Side-chain swaps in a nanobody against dCTP pyrophosphatase

A tryptophan stands out on the helices that form this site on a Planctomycetota dCTP pyrophosphatase, among hydrophobic, polar and charged neighbours. All structures and binding effects here are predicted by computer, not measured in a laboratory.

Target sequence, possibly a single domain: MLRELFEKQAELNKRVGFDADKVRENMDLKESGEWLNNYLAAMSSEIEELRDCTYWKHWCKEAREGRRFEIHDLQNARVEVTDMLFFWISLCHCLGLTADDVYNLYQQKLGVNHSRQDNNYSMSEKTEDDNKTVNL

Starting nanobody: EVQLVESGGGLVQAGGSLRLSCAASGSTISKKFAGWYRQAPGKQRVVVASIPLFDMTWYSNSVKGRFTISRDNAKNTVYLQMNSLKPEDTAVYYCWLLVGATNFYWGQGTQVTVSS

Computed backbone of the complex, before any changes:
């Protein structure tokens, strides 16, 4: 299923001029970085749209009435969080990642966390070095 | 209702210039992906220019260096300046706007004809 979503997203992104196949063939770090930042900005916009589906503003009437953080538009909130997936997949494409690459990374990082728990790993030992042990 | 209205097309001799305009209503163009594609007779639509967020611009190789995309957020309008036009640029030009993650809108198009 994830592979199909990556394929559909790559097709959609060609309509705006971004070609994930070309990135995978020969990544230009500057051009890929430019697209990455544009999709990051789009993702940030969706995050704000999702937040606005709640009474997060402490000065609004509903928040003052004890309803702060209540979801007031559940249908739109579900759409907005789903829209974040479109942009998240686009970020992956900017970095030359496939659905299989992401699946493998997720599984490897999950295994590292399980090893930490099994060995009584402390939070004070958690570092960025764990990202260096994953194999892509 | 989101509407896009293209204008500025016409007949021009090779080597000439045209400026296309795309007036948007029902949505702002600020902080949205916008652009232009064209459809030549008997061919598929192809994207020729885009202006993603932060006014970074992208161009297809066929128009790079000759076409310039821009926007005026105050007028809610996207532009395509087309210089050094060639007969191969003859097409219907469509402005597009991406609202949200998946909602592409486009107008009726404007015809550009470049004679030798």
């Amino acid at each position: 299923m994830l592979r199909e979503l990556f394929e559909k997203q790559a097709e959609l992104n060609k309509r705006v001029g971004f070609d994930a196949d070309k990135v995978r063939e020969n990544m230009d770090l500057k051009e890929s970085g430019e697209w990455l930042n544009n999709y990051l900005a789009a993702m940030s916009s969706e995050i704000e749209e999702l937040r606005d589906c709640t009474y997060w503003k402490h000065w609004c009437k509903e928040a003052r009435e004890g309803r702060r953080f209540e979801i007031h538009d559940l249908q739109n909130a579900r759409v907005e969080v789903t829209d974040m997936l479109f942009f998240w997949i686009s970020l992956c494409h900017c970095l030359g990642l496939t659905a299989d690459d992401v699946y493998n990374l997720y599984q490897q990082k999950l295994g590292v966390n399980h090893s930490r728990q099994d060995n009584n790993y402390s939070m004070s030992e958690k570092t960025e070095d764990d990202n260096k042990t994953v194999n892509l | 209702e989101v509407q896009l209205v293209e204008s500025g097309g016409g007949l021009v001799q090779a080597g000439g210039s045209l400026r296309l305009s795309c007036a948007a209503s029902g949505s702002t163009i600020s902080k949205k992906f916008a652009g232009w594609y064209r459809q030549a007779p008997g061919k598929q639509r192809v994207v020729v220019a885009s202006i993603p967020l932060f006014d970074m611009t992208w161009y297809s190789n066929s128009v790079k260096g000759r076409f310039t995309i821009s926007r005026d957020n105050a007028k809610n309008t996207v532009y395509l300046q087309m210089n050094s036009l060639k007969p191969e640029d003859t097409a219907v030009y469509y402005c597009w706007l991406l609202v949200g993650a998946t909602n592409f809108y486009w107008g009726q198009g404007t015809q550009v004809t470049v004679s030798s």

Numbering runs sequentially along each chain, not by an antibody scheme. Every swap is in the nanobody, and each variant is compared with its parent, the best design so far.

How does L53F compare with the starting design in predicted affinity?

Result: It outperforms it. In CDR2, L53 touches target A41 and A42, and its backbone hydrogen-bonds to target N38. F53 loses that bond but extends to target S45, while framework V47 gains contact with target G17. The ring probably covers more of the surface left open by the small alanines. L53F becomes the parent.

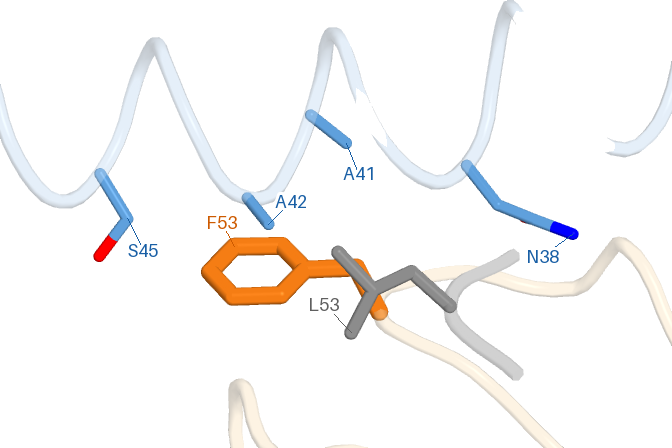
L53F beside target N38, A41, A42 and S45, with the old side chain gray, the new one orange and target residues blue. In every panel, a dashed line is a polar contact in that particular model; the discussion ignores those that don't recur across predictions.

Up, down or flat: predicted binding after W96K and F104A?

Result: Sharply down. In the parent's CDR3, W96 rests against target V16, and F104 against target L12, R15 and V16. The variant cannot be placed reliably, so its contacts are unknown. Trading these rings for a charge and a methyl group plausibly uncovers a hydrophobic patch.

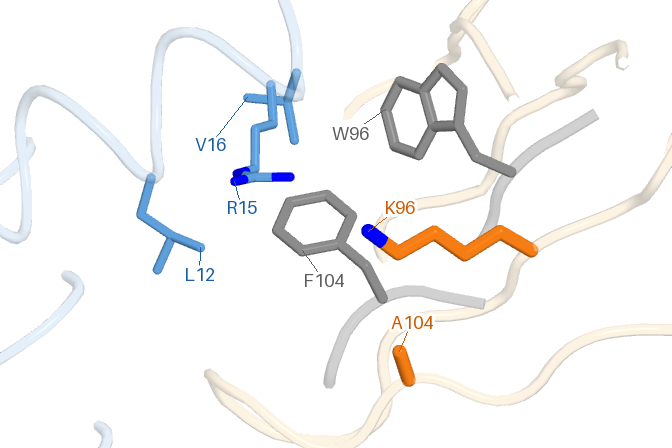
W96K and F104A with target L12, R15 and V16.

If S50G and L98I were the only differences from the parent, would modelled binding stay the same?

Result: No, it would fall greatly. S50 in CDR2 hydrogen-bonds to the backbone of target V16, which L98 in CDR3 only grazes. No dependable complex emerges. Glycine's missing hydroxyl is a reasonable suspect, but the isoleucine may also contribute.

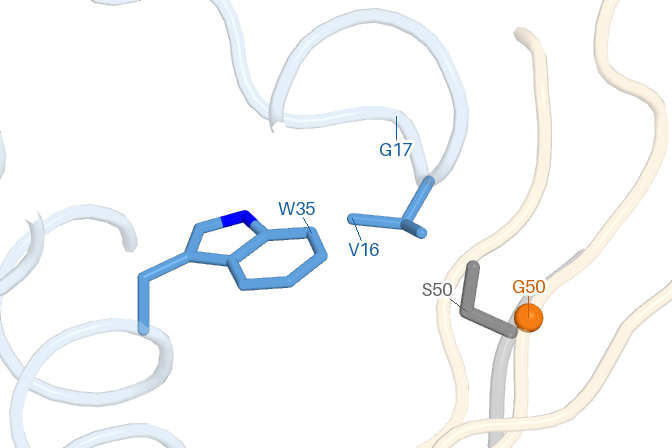
S50G with target V16, G17 and W35.

Is the variant with W58F and F104W predicted to be a stronger binder?

Result: No, a weaker one. F58 in CDR2 keeps the tryptophan's contacts with target G17 and W35. W104 still meets target R15 and V16 but misses L12. Nanobody T102 also leaves target L12, and V47 leaves target G17. The larger ring at 104 may fit poorly, though the smaller one at 58 could matter too.

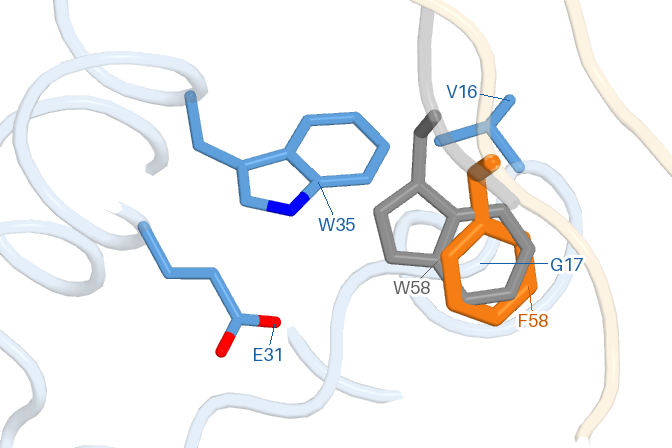
W58F with target V16, G17, E31 and W35.

How does predicted affinity with F33W and F53Y compare with the parent's?

Result: It falls short. F33 in CDR1 lies against target V16, N38 and Y39, and W33 adds target W35. However, Y53 holds only target A41, losing A42 and S45, and framework Y37 loses its hydrogen bond to the backbone of target R15. The extra bulk may nudge the nanobody out of place.

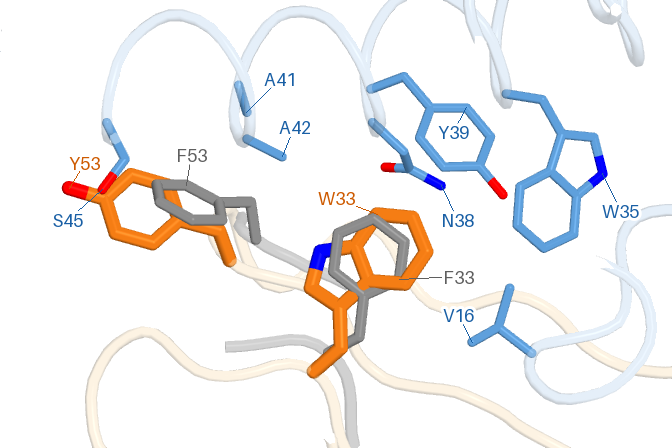
F33W and F53Y with target V16, W35, N38, Y39, A41, A42 and S45.

Does computed binding go up, go down or stay flat after F33Y and F54Y?

Result: Down. Y33 keeps target V16 and Y39 but loses N38, while Y54 in CDR2 touches target A41 just as phenylalanine does. Neither new hydroxyl finds a hydrogen-bond partner on the target, so shedding water around them may be an unrepaid cost.

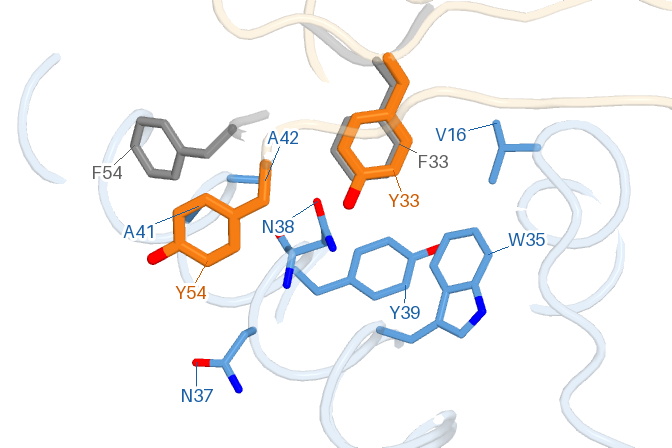
F33Y and F54Y with target V16, W35, N37, N38, Y39, A41 and A42.

With only S50I and F53Y changed, would predicted binding hold steady?

Result: No, it would drop steeply. I50 touches target V16 but cannot make serine's hydrogen bond to its backbone. Y53 again retains only target A41, and nanobody W58 loses target G17. Both the missing bond and the reduced coverage are plausible causes.

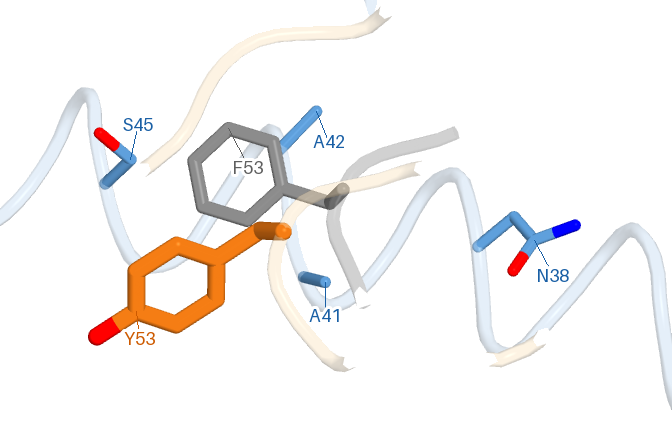
F53Y with target N38, A41, A42 and S45.

Are F53P and W58K expected to give a stronger binder?

Result: No, a far weaker one. P53 touches target N38 instead of A41, A42 and S45. K58 stays against target W35 and forms a salt bridge with E31, but target G17 loses both this residue and nanobody V47. The new charge pair apparently cannot make up for removing the aromatic rings.

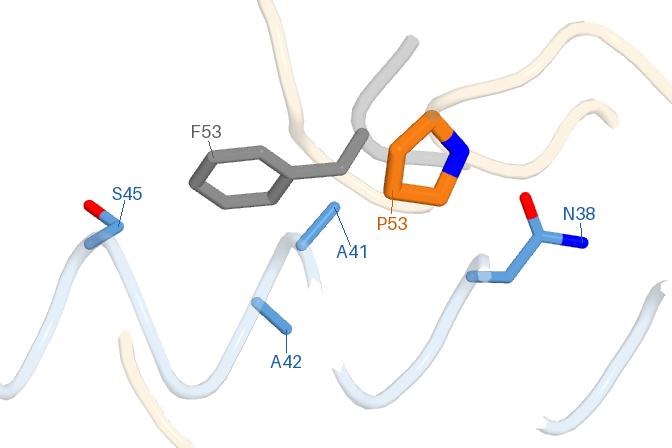
F53P with target N38, A41, A42 and S45.

Where does the variant with F33V and F53S stand against the parent in modelled affinity?

Result: Far below it. The parent's F33 covers target V16, N38 and Y39, and its F53 covers target A41, A42 and S45. The variant's placement is too uncertain to read. Both replacements are much smaller and probably leave gaps.

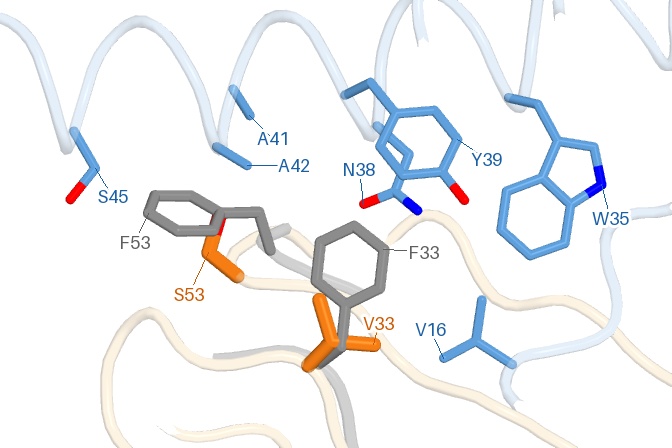
F33V and F53S with target V16, W35, N38, Y39, A41, A42 and S45.

Up, down or flat: predicted binding after A101S?

Result: Down. A101 in CDR3 nestles against target D83, F86 and F87. Serine keeps these contacts and adds a hydrogen bond to D83, so the contacts alone do not explain the loss. Burying a hydroxyl beside the phenylalanines may cost more than the bond returns.

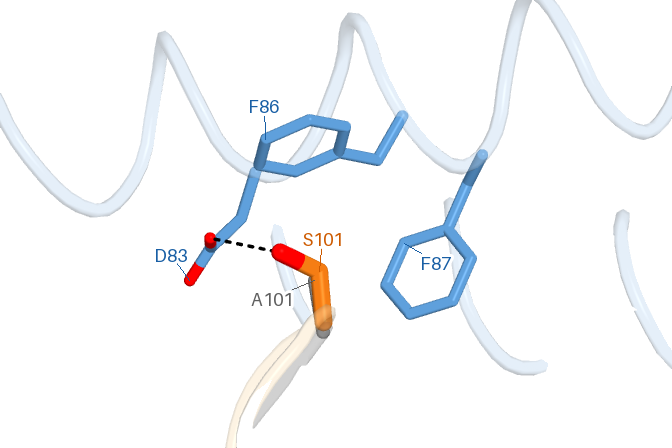
A101S with target D83, F86 and F87.

If S50N and W58I were the only swaps, would computed binding be unchanged?

Result: No, it would decrease. N50 preserves the hydrogen bond to the backbone of target V16. I58 keeps target W35 but loses G17, and nanobody F33 loses target V16. Isoleucine may lack the ring's reach, or asparagine may crowd its neighbours.

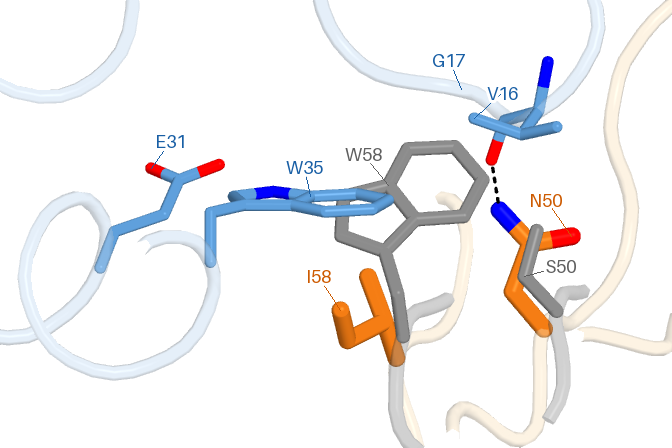
S50N and W58I with target V16, G17, E31 and W35.

Is the variant with S50N and F54W a stronger binder in the predictions?

Result: No, it is much weaker. In the parent, S50 bonds to the backbone of target V16 and F54 touches target A41. Both swaps add bulk, but without a trustworthy model of the complex, contacts cannot explain the drop.

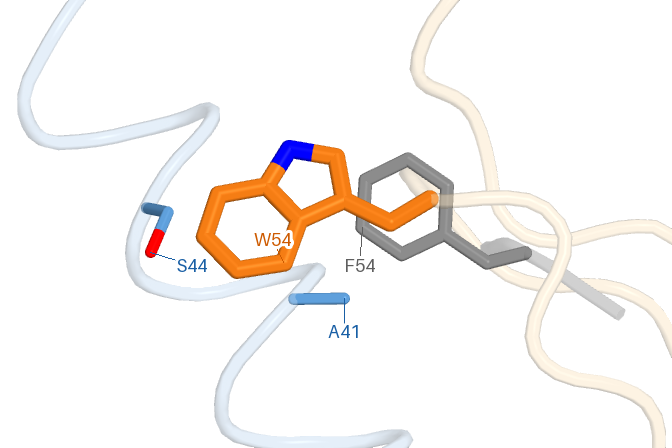
F54W with target A41 and S44.

How does P52V compare with the parent in predicted affinity?

Result: It matches it closely. Valine, like proline, touches target N38 from CDR2. Nanobody F33 loses target N38 and V47 loses target G17, with little net effect. Proline's ring seems dispensable here, but the parent remains L53F.

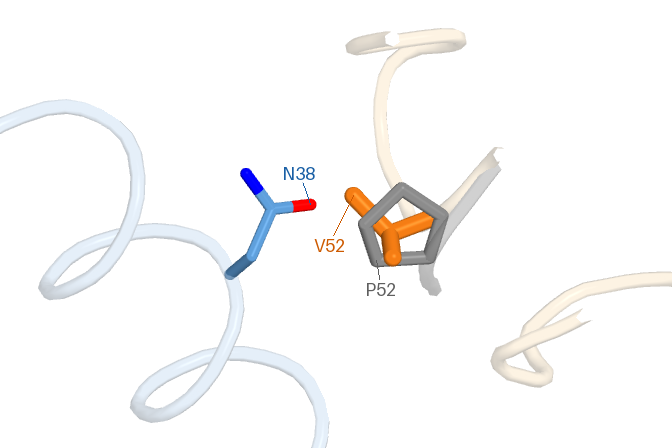
P52V with target N38.

Which way does modelled binding move after F53M and T102D?

Result: Up. M53 keeps target A41 and A42, gives up S45 and restores the backbone hydrogen bond to target N38. In CDR3, D102 keeps threonine's contact with target F86, loses L12 and sits near the like charge of target D83. Nanobody V47 loses target G17. Flexible methionine may outweigh an awkward aspartate, but neither swap is tested alone. Both enter the new parent.

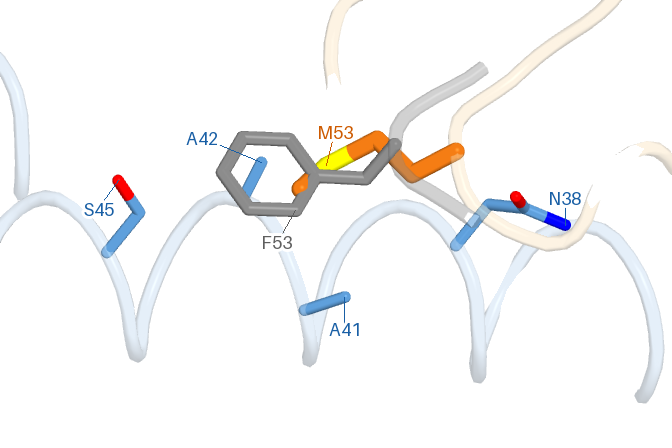
F53M with target N38, A41, A42 and S45.

If P52R and M56D were the only differences from this parent, would predicted binding stay the same?

Result: No, it would increase. R52 keeps the contacts that proline has here with target W35 and N38, and adds a salt bridge to E34. Also in CDR2, D56 trades methionine's contacts with target E34 and W35 for a hydrogen bond to N38. Nanobody M53 gains side-on contact with target N38, while F54 loses a backbone hydrogen bond to it and F33 loses target V16. The pair probably suits this polar stretch better, though the credit cannot be divided. Both swaps are kept.

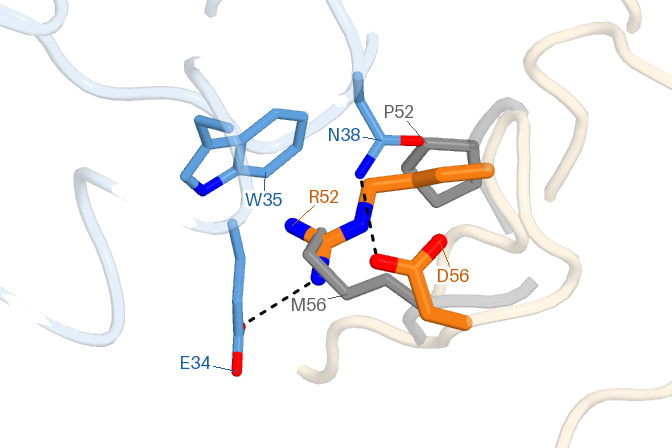
P52R and M56D with target E34, W35 and N38.

The best design overall carries P52R, L53M, M56D and T102D. It is predicted to bind far better than the start, with a confidently modelled interface.

Final nanobody: EVQLVESGGGLVQAGGSLRLSCAASGSTISKKFAGWYRQAPGKQRVVVASIRMFDDTWYSNSVKGRFTISRDNAKNTVYLQMNSLKPEDTAVYYCWLLVGADNFYWGQGTQVTVSS

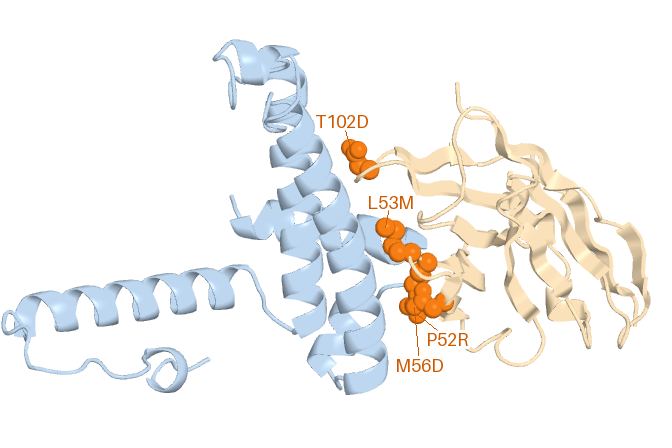
The final complex, with the target pale blue, the nanobody pale orange and side chains that differ from the start as orange spheres.

The predictions favor aromatic cover for the target's L12, R15, V16, G17, W35 and Y39, supplied by nanobody F33, W58, W96 and F104. They favor a small serine at nanobody position 50, bonded to the backbone of target V16, and alanine at 101 against target F86 and F87. Target A41 and A42 suit methionine or phenylalanine at nanobody position 53, with F54 alongside. Target E34 and N38 suit the nanobody's R52 and D56 together. Nanobody D102 is carried along, but its own value is unproven.

The predictions disfavor serine at nanobody position 101, and variants that replace S50, put tyrosine, proline or serine at 53, or alter the rings at 33, 54, 58, 96 or 104. Apart from A101S, these warnings come from paired swaps, so they count against the combinations more firmly than against any single residue.